Interviewer: The surface this minibinder covers, on a DUF3240 domain-containing protein, takes in one helix, the strands beside it and some nearby loops.

The target sequence is: MTKRLDACLTLILPKGLEARILDKLLQHPEWVGPFNTHRVEGHGDPGGIESPREQVRGRAERVRIEILMDASHVAELLQELRSELPSPDVAWWLSPVLDSGALA

The 87-residue starting binder is: SEKAEERAIREAREYARKRVKEFVEKNGIKPPNSAKETVRIGDFLDGDPQFQKLLAKVLREAGQEDEPARRVYAALFIIDALDALQQ

Structure prediction before any mutation:
């Protein structure tokens, strides 16, 4: 059974939602290839003012999840994530992957 | 050009939204739809010759005529059409 790994779905979400999303990804090995996580800091204050209060406010703890997967199943995965996590705080974007593989 | 690309995307988006809404209503699918219903909707749109023409035009105007790009654009139009149903 060969999946086409021709898309990268990137999610940005609050740290507290990470475990639930990873659990969902693990339920669909037929859609999802390798994925990874990275802790990131949100910098959401567009005003450019660097007061201590604004610096604290702009440092939201976020996780980036990059998911190599079959493009034809992205809509299905997003639908399942929405049904379990109807949160406006999860951002996503999708990019094509021209090729992938293990180095060895 | 960017204007031609934007027009092609808008045309494909509006067409996909219309066709998906028609399919959902004809088949009694109630939002929010299940993952299995999402597969059915995607297969329906993938089999629509006019959608394939519009998708090909988007890819030409974007300069991205490779198969991974086609599959990603198709997925994005499906996702947008499903979002439109749930508004």
């Amino acid at each position: 059974m060969t999946k086409r790994l021709d898309a990268c779905l990137t999610l940005i979400l609050p740290k507290g939602l990470e475990a639930r999303i990873l659990d969902k990804l693990l339920q669909h090995p037929e859609w999802v290839g390798p994925f990874n996580t990275h802790r990131v800091e949100g910098h959401g204050d567009p005003g450019g003012i660097e007061s201590p209060r604004e610096q604290v406010r702009g440092r939201a703890e976020r996780v980036r999840i990059e998911i190599l997967m079959d493009a034809s199943h992205v809509a299905e995965l997003l639908q399942e994530l929405r049904s379990e996590l109807p949160s406006p705080d999860v951002a996503w974007w999708l990019s094509p992957v021209l090729d992938s593989g293990a180095l060895a | 050009s960017e204007k031609a690309e934007e027009r092609a995307i808008r045309e494909a988006r509006e067409y996909a939204r219309k066709r998906v809404k028609e399919f959902v209503e004809k088949n009694g699918i109630k939002p929010p739809n299940s993952a299995k219903e999402t597969v059915r909707i995607g297969d329906f749109l993938d089999g629509d010759p006019q959608f394939q023409k519009l998708l090909a035009k988007v890819l030409r105007e974007a300069g991205q005529e490779d198969e991974p790009a086609r599959r990603v654009y198709a997925a994005l139009f499906i996702i947008d059409a499903l979002d439109a149903l749930q508004q």

How do the two meet?

Designer: The binder's fourth helix lays V72, L76 and I79 across a hydrophobic patch that includes target L78, W92, L94 and P96, with salt bridges at either end. Its second helix rests against the target helix around E76. The structures are computed, and each substitution's effect is inferred from a prediction of the interface, so nothing here is measured.

Interviewer: The first trial is V39P/R71Q. Binder V39 touches target E76, while binder R71 forms salt bridges with target D6 and D70 and lies against the like-charged R4. True or false: the pair should favor binding.

Designer: False; it is predicted to disfavor binding heavily, and no reliable bound arrangement emerges. Proline may disrupt the second helix, and glutamine cannot form salt bridges, but the two effects can't be separated.

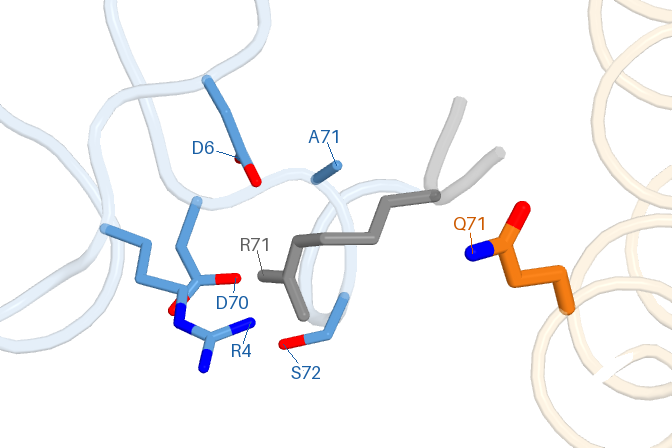
Binder R71Q laid onto the earlier design's pose, with the old side chain gray, the new one orange, and target residues including R4, D6 and D70 blue. Each close-up shows one of several predicted models, with close polar atoms joined by dashes; a bond that most other predictions lack is treated as absent in the text.

Interviewer: Again from the start, T38H/R71L replaces that arginine along with binder T38, which sits against target A75 and E76. Improvement or regression?

Designer: A large predicted regression, with the binder's placement too uncertain to read contacts from. Leucine offers the target's aspartates no charge, and histidine may fit poorly where threonine sat. The starting design stays.

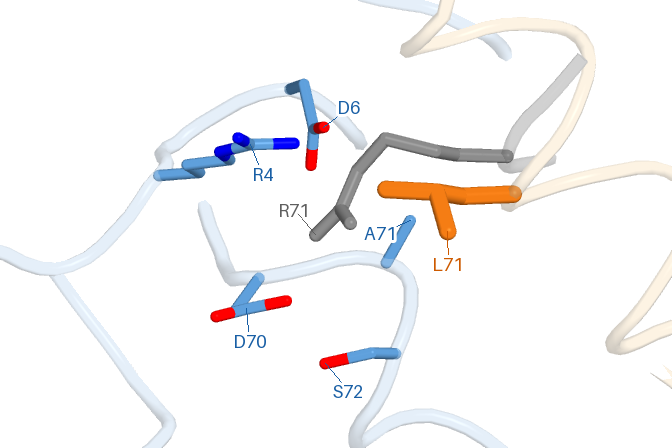
Binder R71L overlaid on the earlier design's pose, near target R4, D6 and D70.

Interviewer: Next is N33F/I78L. Binder N33, in a loop, hydrogen-bonds through its backbone to target Q79, and binder I78, in the fourth helix, just grazes target A75. Which way does affinity move?

Designer: Upward, in the prediction, so both substitutions are carried forward. F33 keeps the backbone bond, binder L78 settles against target A75, and binder L82 now reaches target Q79. Closer packing along the target helix probably helps, though neither substitution can take sole credit.

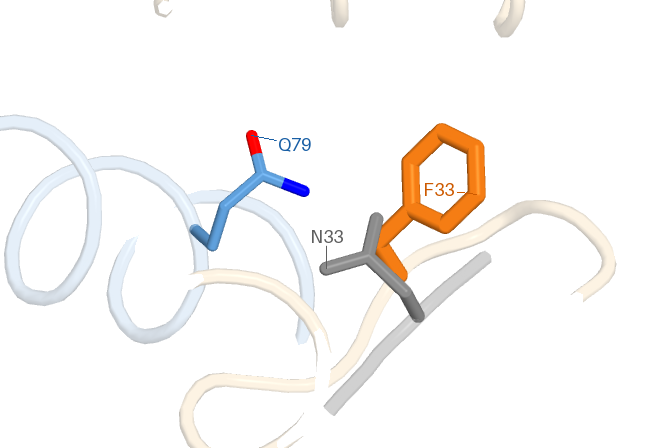
Binder N33F beside target Q79.

Interviewer: R71T/L76S changes the arginine bridging target D6 and D70 and the leucine resting on target W92 and L94. Is it worth synthesizing for tighter binding?

Designer: No, it is expected to bind far worse than the best design so far, and it yields no trustworthy complex. Two small polar side chains probably give up both the charge pairing and the hydrophobic cover over the target's strands.

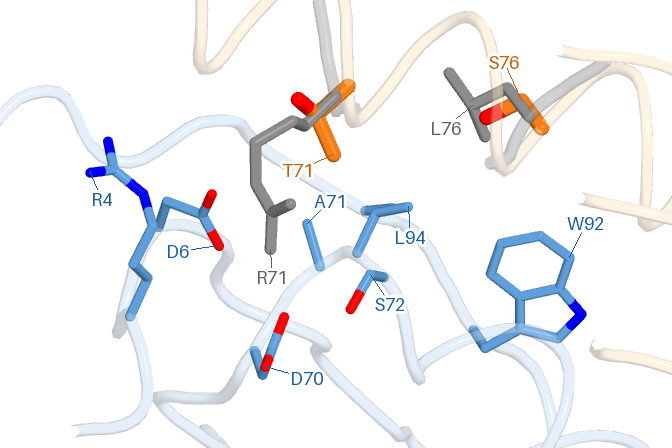
Binder R71T/L76S with target residues including D6, D70, W92 and L94.

Interviewer: V39N/R71F alters the binder's contact with target E76 and its bridges to the two aspartates. True or false: this would favor binding over the best design so far.

Designer: False; predicted binding falls sharply, leaving no dependable picture of the contacts. An aromatic ring supplies bulk without the positive charge that suits aspartates. Asparagine, a poor helix former, could add to the cost.

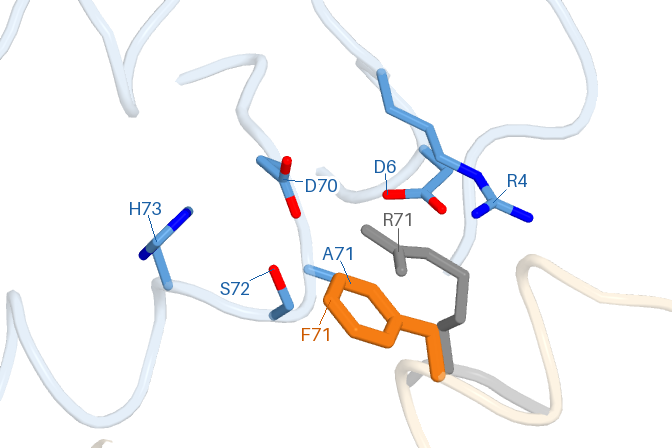
Binder R71F placed on the earlier design's pose, near target R4, D6, D70 and H73.

Interviewer: L82Y comes alone, at a fourth-helix leucine that lies against target Q79. Is that an improvement or a regression?

Designer: A regression in modelled binding. The variant can't be placed with confidence, so contacts don't explain it. Tyrosine may simply be awkward to accommodate beside the target helix.

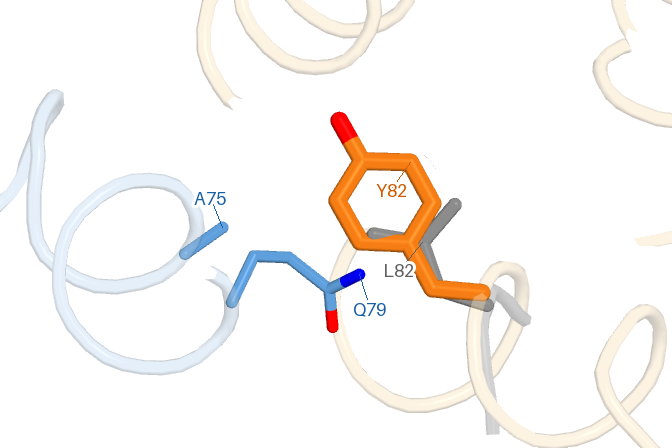
Binder L82Y next to target A75 and Q79.

Interviewer: D66N changes a binder loop residue just before the fourth helix, where aspartate only brushes target L98. Where does affinity go?

Designer: Predicted affinity goes up, and D66N joins the best design so far. Asparagine still hardly meets L98, but binder V72 gains a contact with target A7. Removing a negative charge may let the loop and helix sit better, though the local contact offers no explanation.

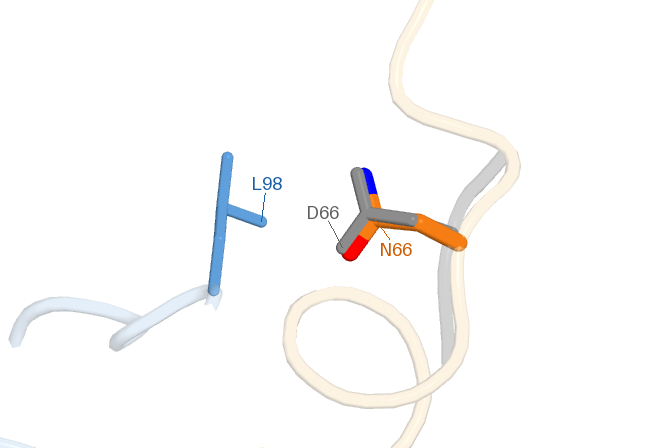
Binder D66N near target L98.

Interviewer: Now A69R/L82F, both in the fourth helix. Binder A69 skims target P96, and in the current design L82 has no consistent partner. Worth making for a tighter binder?

Designer: No, it is predicted to bind much worse. R69 does lean on target P96, and F82 on target A75 and Q79, but binder F33 loses its backbone bond to Q79. The larger side chains may shift the binder out of position, which would fit the tyrosine result at 82.

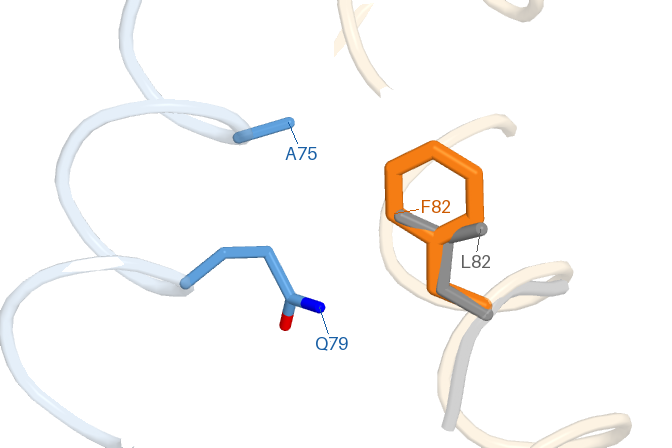
Binder L82F with target A75 and Q79.

Interviewer: R71E by itself reverses the charge of the binder residue that pairs with target D6 and D70 beside target R4. True or false: it would favor binding.

Designer: False; computed binding weakens. Glutamate still touches D6, but now puts negative charge next to negative charge, and both bridges are gone. This suggests that the aspartates matter more to this position than the neighboring target arginine does.

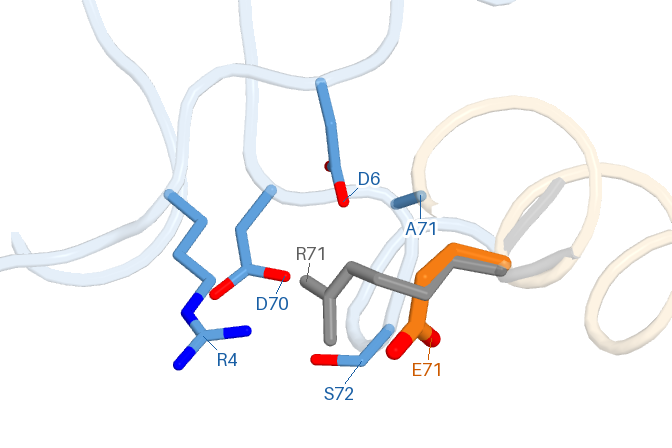
Binder R71E among target R4, D6 and D70.

Interviewer: In T38V/R71T, binder T38 starts out against target A75, E76 and Q79, and R71 has its usual bridges. Does the variant improve on the best design so far, or regress?

Designer: It regresses a long way in the prediction. V38 keeps the same partners, whereas T71 touches only target A71. Binder E67 also loses its salt bridge to target R4, and binder V72 its contact with target A7. The losses cluster around binder position 71, making it the likelier cause.

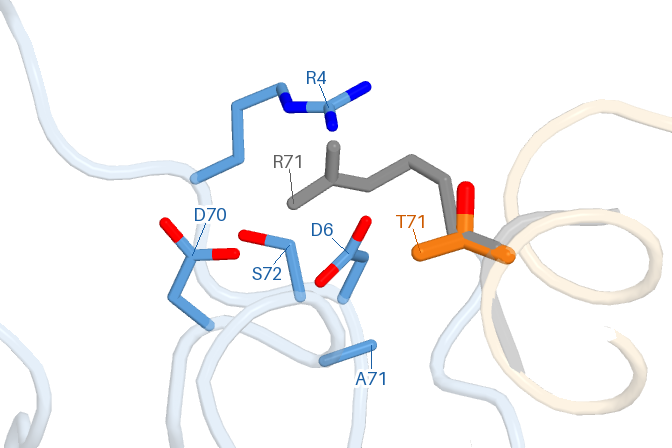
Binder R71T with target R4, D6, D70 and A71.

Interviewer: R71H/D83W changes both ends of the fourth helix, where R71 pairs with the target aspartates and D83 with target R82. Which direction does affinity take?

Designer: Neither; it is predicted to stay about level, and the pair isn't kept. H71 touches target R4 and hydrogen-bonds to D6, although binder E67 loses its bridge. W83 spreads over target L78, R82 and W92 and hydrogen-bonds to Q79. These new contacts may offset the lost salt bridges, but how much each residue contributes is unknown.

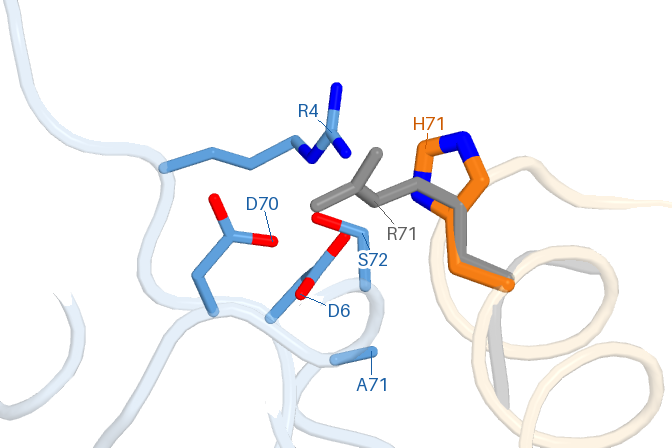
Binder R71H beside target R4, D6 and D70.

Interviewer: F33S replaces the binder loop phenylalanine whose backbone bonds to target Q79. Would it be worth synthesizing to gain affinity?

Designer: No, weaker binding is expected. Serine keeps the backbone bond and adds another hydrogen bond to Q79, yet the bridge from binder E67 to target R4 disappears. Perhaps the ring helps seat the loop in a way that an extra polar contact cannot replace.

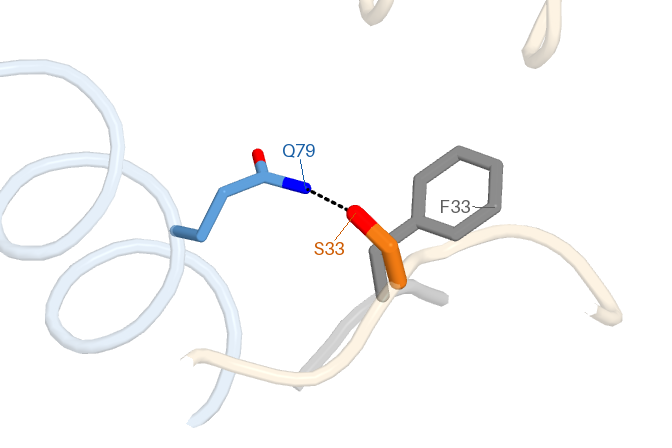
Binder F33S next to target Q79.

Interviewer: L82T puts a smaller, polar residue where the binder's leucine has no lasting target contact. True or false: binding would benefit.

Designer: False; predicted binding is essentially unaffected, and leucine stays. Threonine finds no regular partner either, and binder T38 loses touch with target E76 at no evident cost. Position 82 seems to accept a small side chain more readily than an aromatic one.

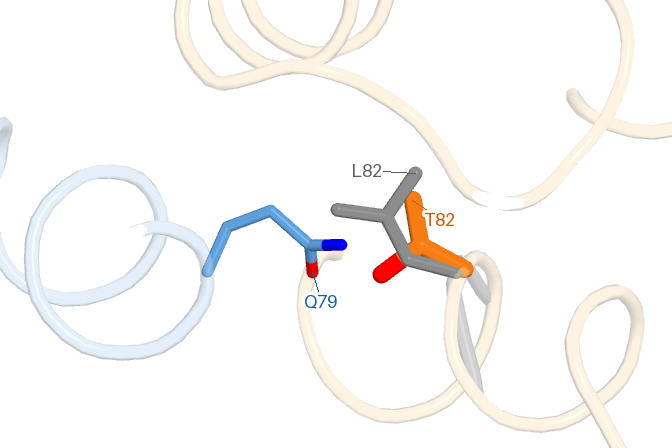
Binder L82T near target Q79.

Interviewer: T38I/R71P swaps the binder threonine lying on target A75, E76 and Q79 and the arginine paired with D6 and D70. A step forward or back?

Designer: A step back for computed binding. I38 holds the same contacts, while P71 touches target D6 without a salt bridge. Binder F33, E67 and P68 lose their respective links to target Q79, R4 and D6. Proline removes the charge and may also distort the start of the fourth helix, though isoleucine could share the blame.

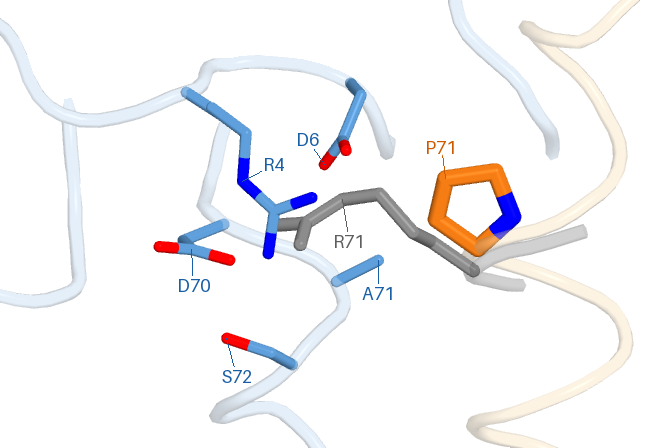
Binder R71P with target R4, D6 and D70.

Interviewer: Then P32S/V39R. Binder P32 is a loop residue with no stable target contact, and V39 rests on target E76. How does affinity move?

Designer: Strongly upward, by prediction, and both substitutions are carried forward. S32 lightly touches target Q79, and R39 lies against E76. Binder Q86 gains a hydrogen bond to target R82, while F33 loses its backbone bond to Q79. Arginine plausibly suits the acidic E76, although no salt bridge appears, and replacing proline may relax the loop. Either or both could drive the gain.

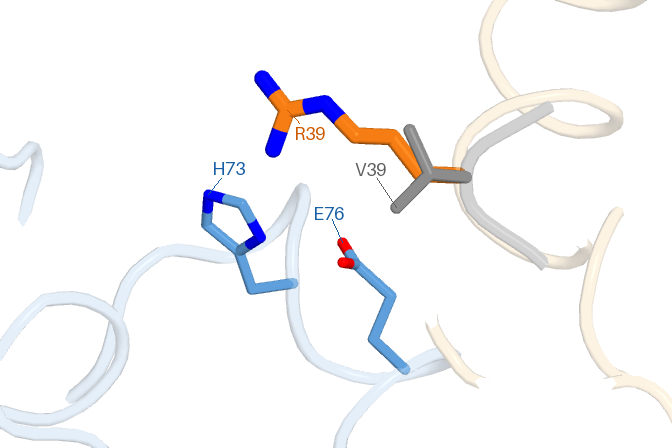
Binder V39R beside target H73 and E76.

Interviewer: G42Y/P68A changes a second-helix glycine with no regular partner and a fourth-helix proline nestled against target D6, V97 and L98. Is that one worth making for tighter binding?

Designer: Probably not; modelled binding looks unchanged, so it is set aside. Y42 meets target S72, and binder R39 hydrogen-bonds to that serine too. However, A68 retains only target L98, and binder A35 comes away from target E76. Gains on one helix may cancel losses on the other.

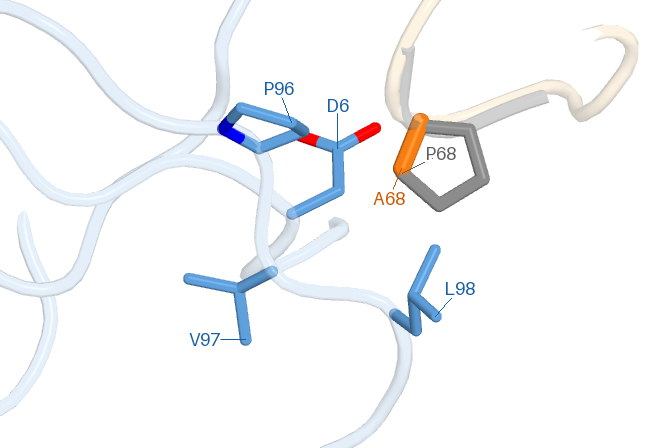
Binder P68A with target D6, P96, V97 and L98.

Interviewer: In A69W/V72Q, binder A69 scarcely reaches target P96, while V72 sits on target A7, L94 and P96. True or false: the pair would favor binding over the best design so far.

Designer: False; it is predicted to disfavor binding. W69 rests on P96, and Q72 contacts target L94, S95 and P96, with a hydrogen bond to the L94 backbone. But the A7 contact goes, and binder P68 parts from target D6 and V97. A polar residue on this hydrophobic patch, extra bulk at 69, or both may displace the start of the helix.

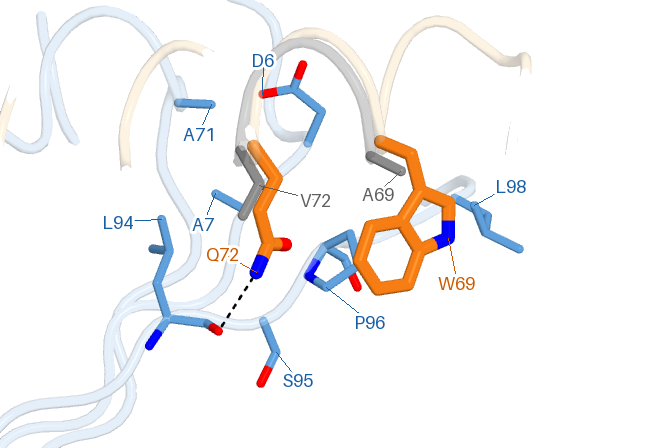
Binder A69W/V72Q with target residues including A7, L94, S95 and P96.

Interviewer: Which design comes out best overall?

Designer: The one carrying P32S/N33F/V39R/D66N/I78L. It is predicted to bind far better than the start, and its interface is modelled with confidence.

Its sequence is: SEKAEERAIREAREYARKRVKEFVEKNGIKPSFSAKETRRIGDFLDGDPQFQKLLAKVLREAGQENEPARRVYAALFLIDALDALQQ

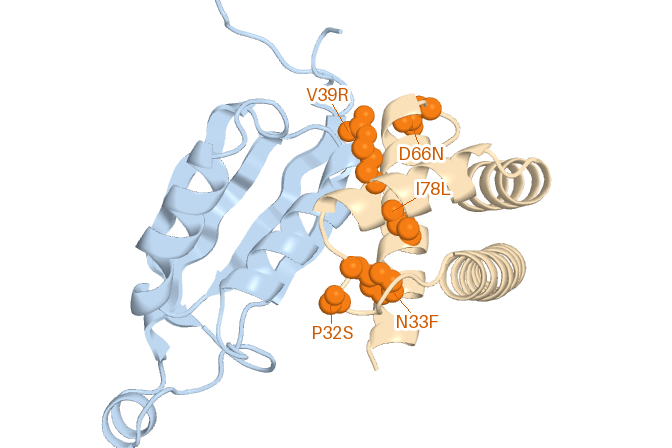
The whole final complex, with the target pale blue, the binder pale orange, and side chains that differ from the start shown as orange spheres.

Interviewer: So what does this target want from a binder?

Designer: The predictions favor a helix with a hydrophobic middle and charged ends. Binder P68, V72, L76 and I79 cover the target's nonpolar patch, R71 pairs with target D6 and D70, and D83 and Q86 engage target R82. Every variant lacking R71 fares worse except the one combining histidine there with tryptophan at 83, which only draws level.

Along the target helix, they favor binder F33 against Q79 together with leucine at 78 against A75, and binder R39 against E76 together with serine at 32. The evidence supports those as pairs, whereas neutral asparagine in place of aspartate at binder position 66 helps on its own.

They argue against negative charge at binder position 71, serine at 33 and aromatic rings at 82. Less certainly, since each came with another substitution, they discourage bulk at 69, polar side chains at 72 and 76, and proline at 39 or 71. An added contact is most promising when the rest of the interface stays seated.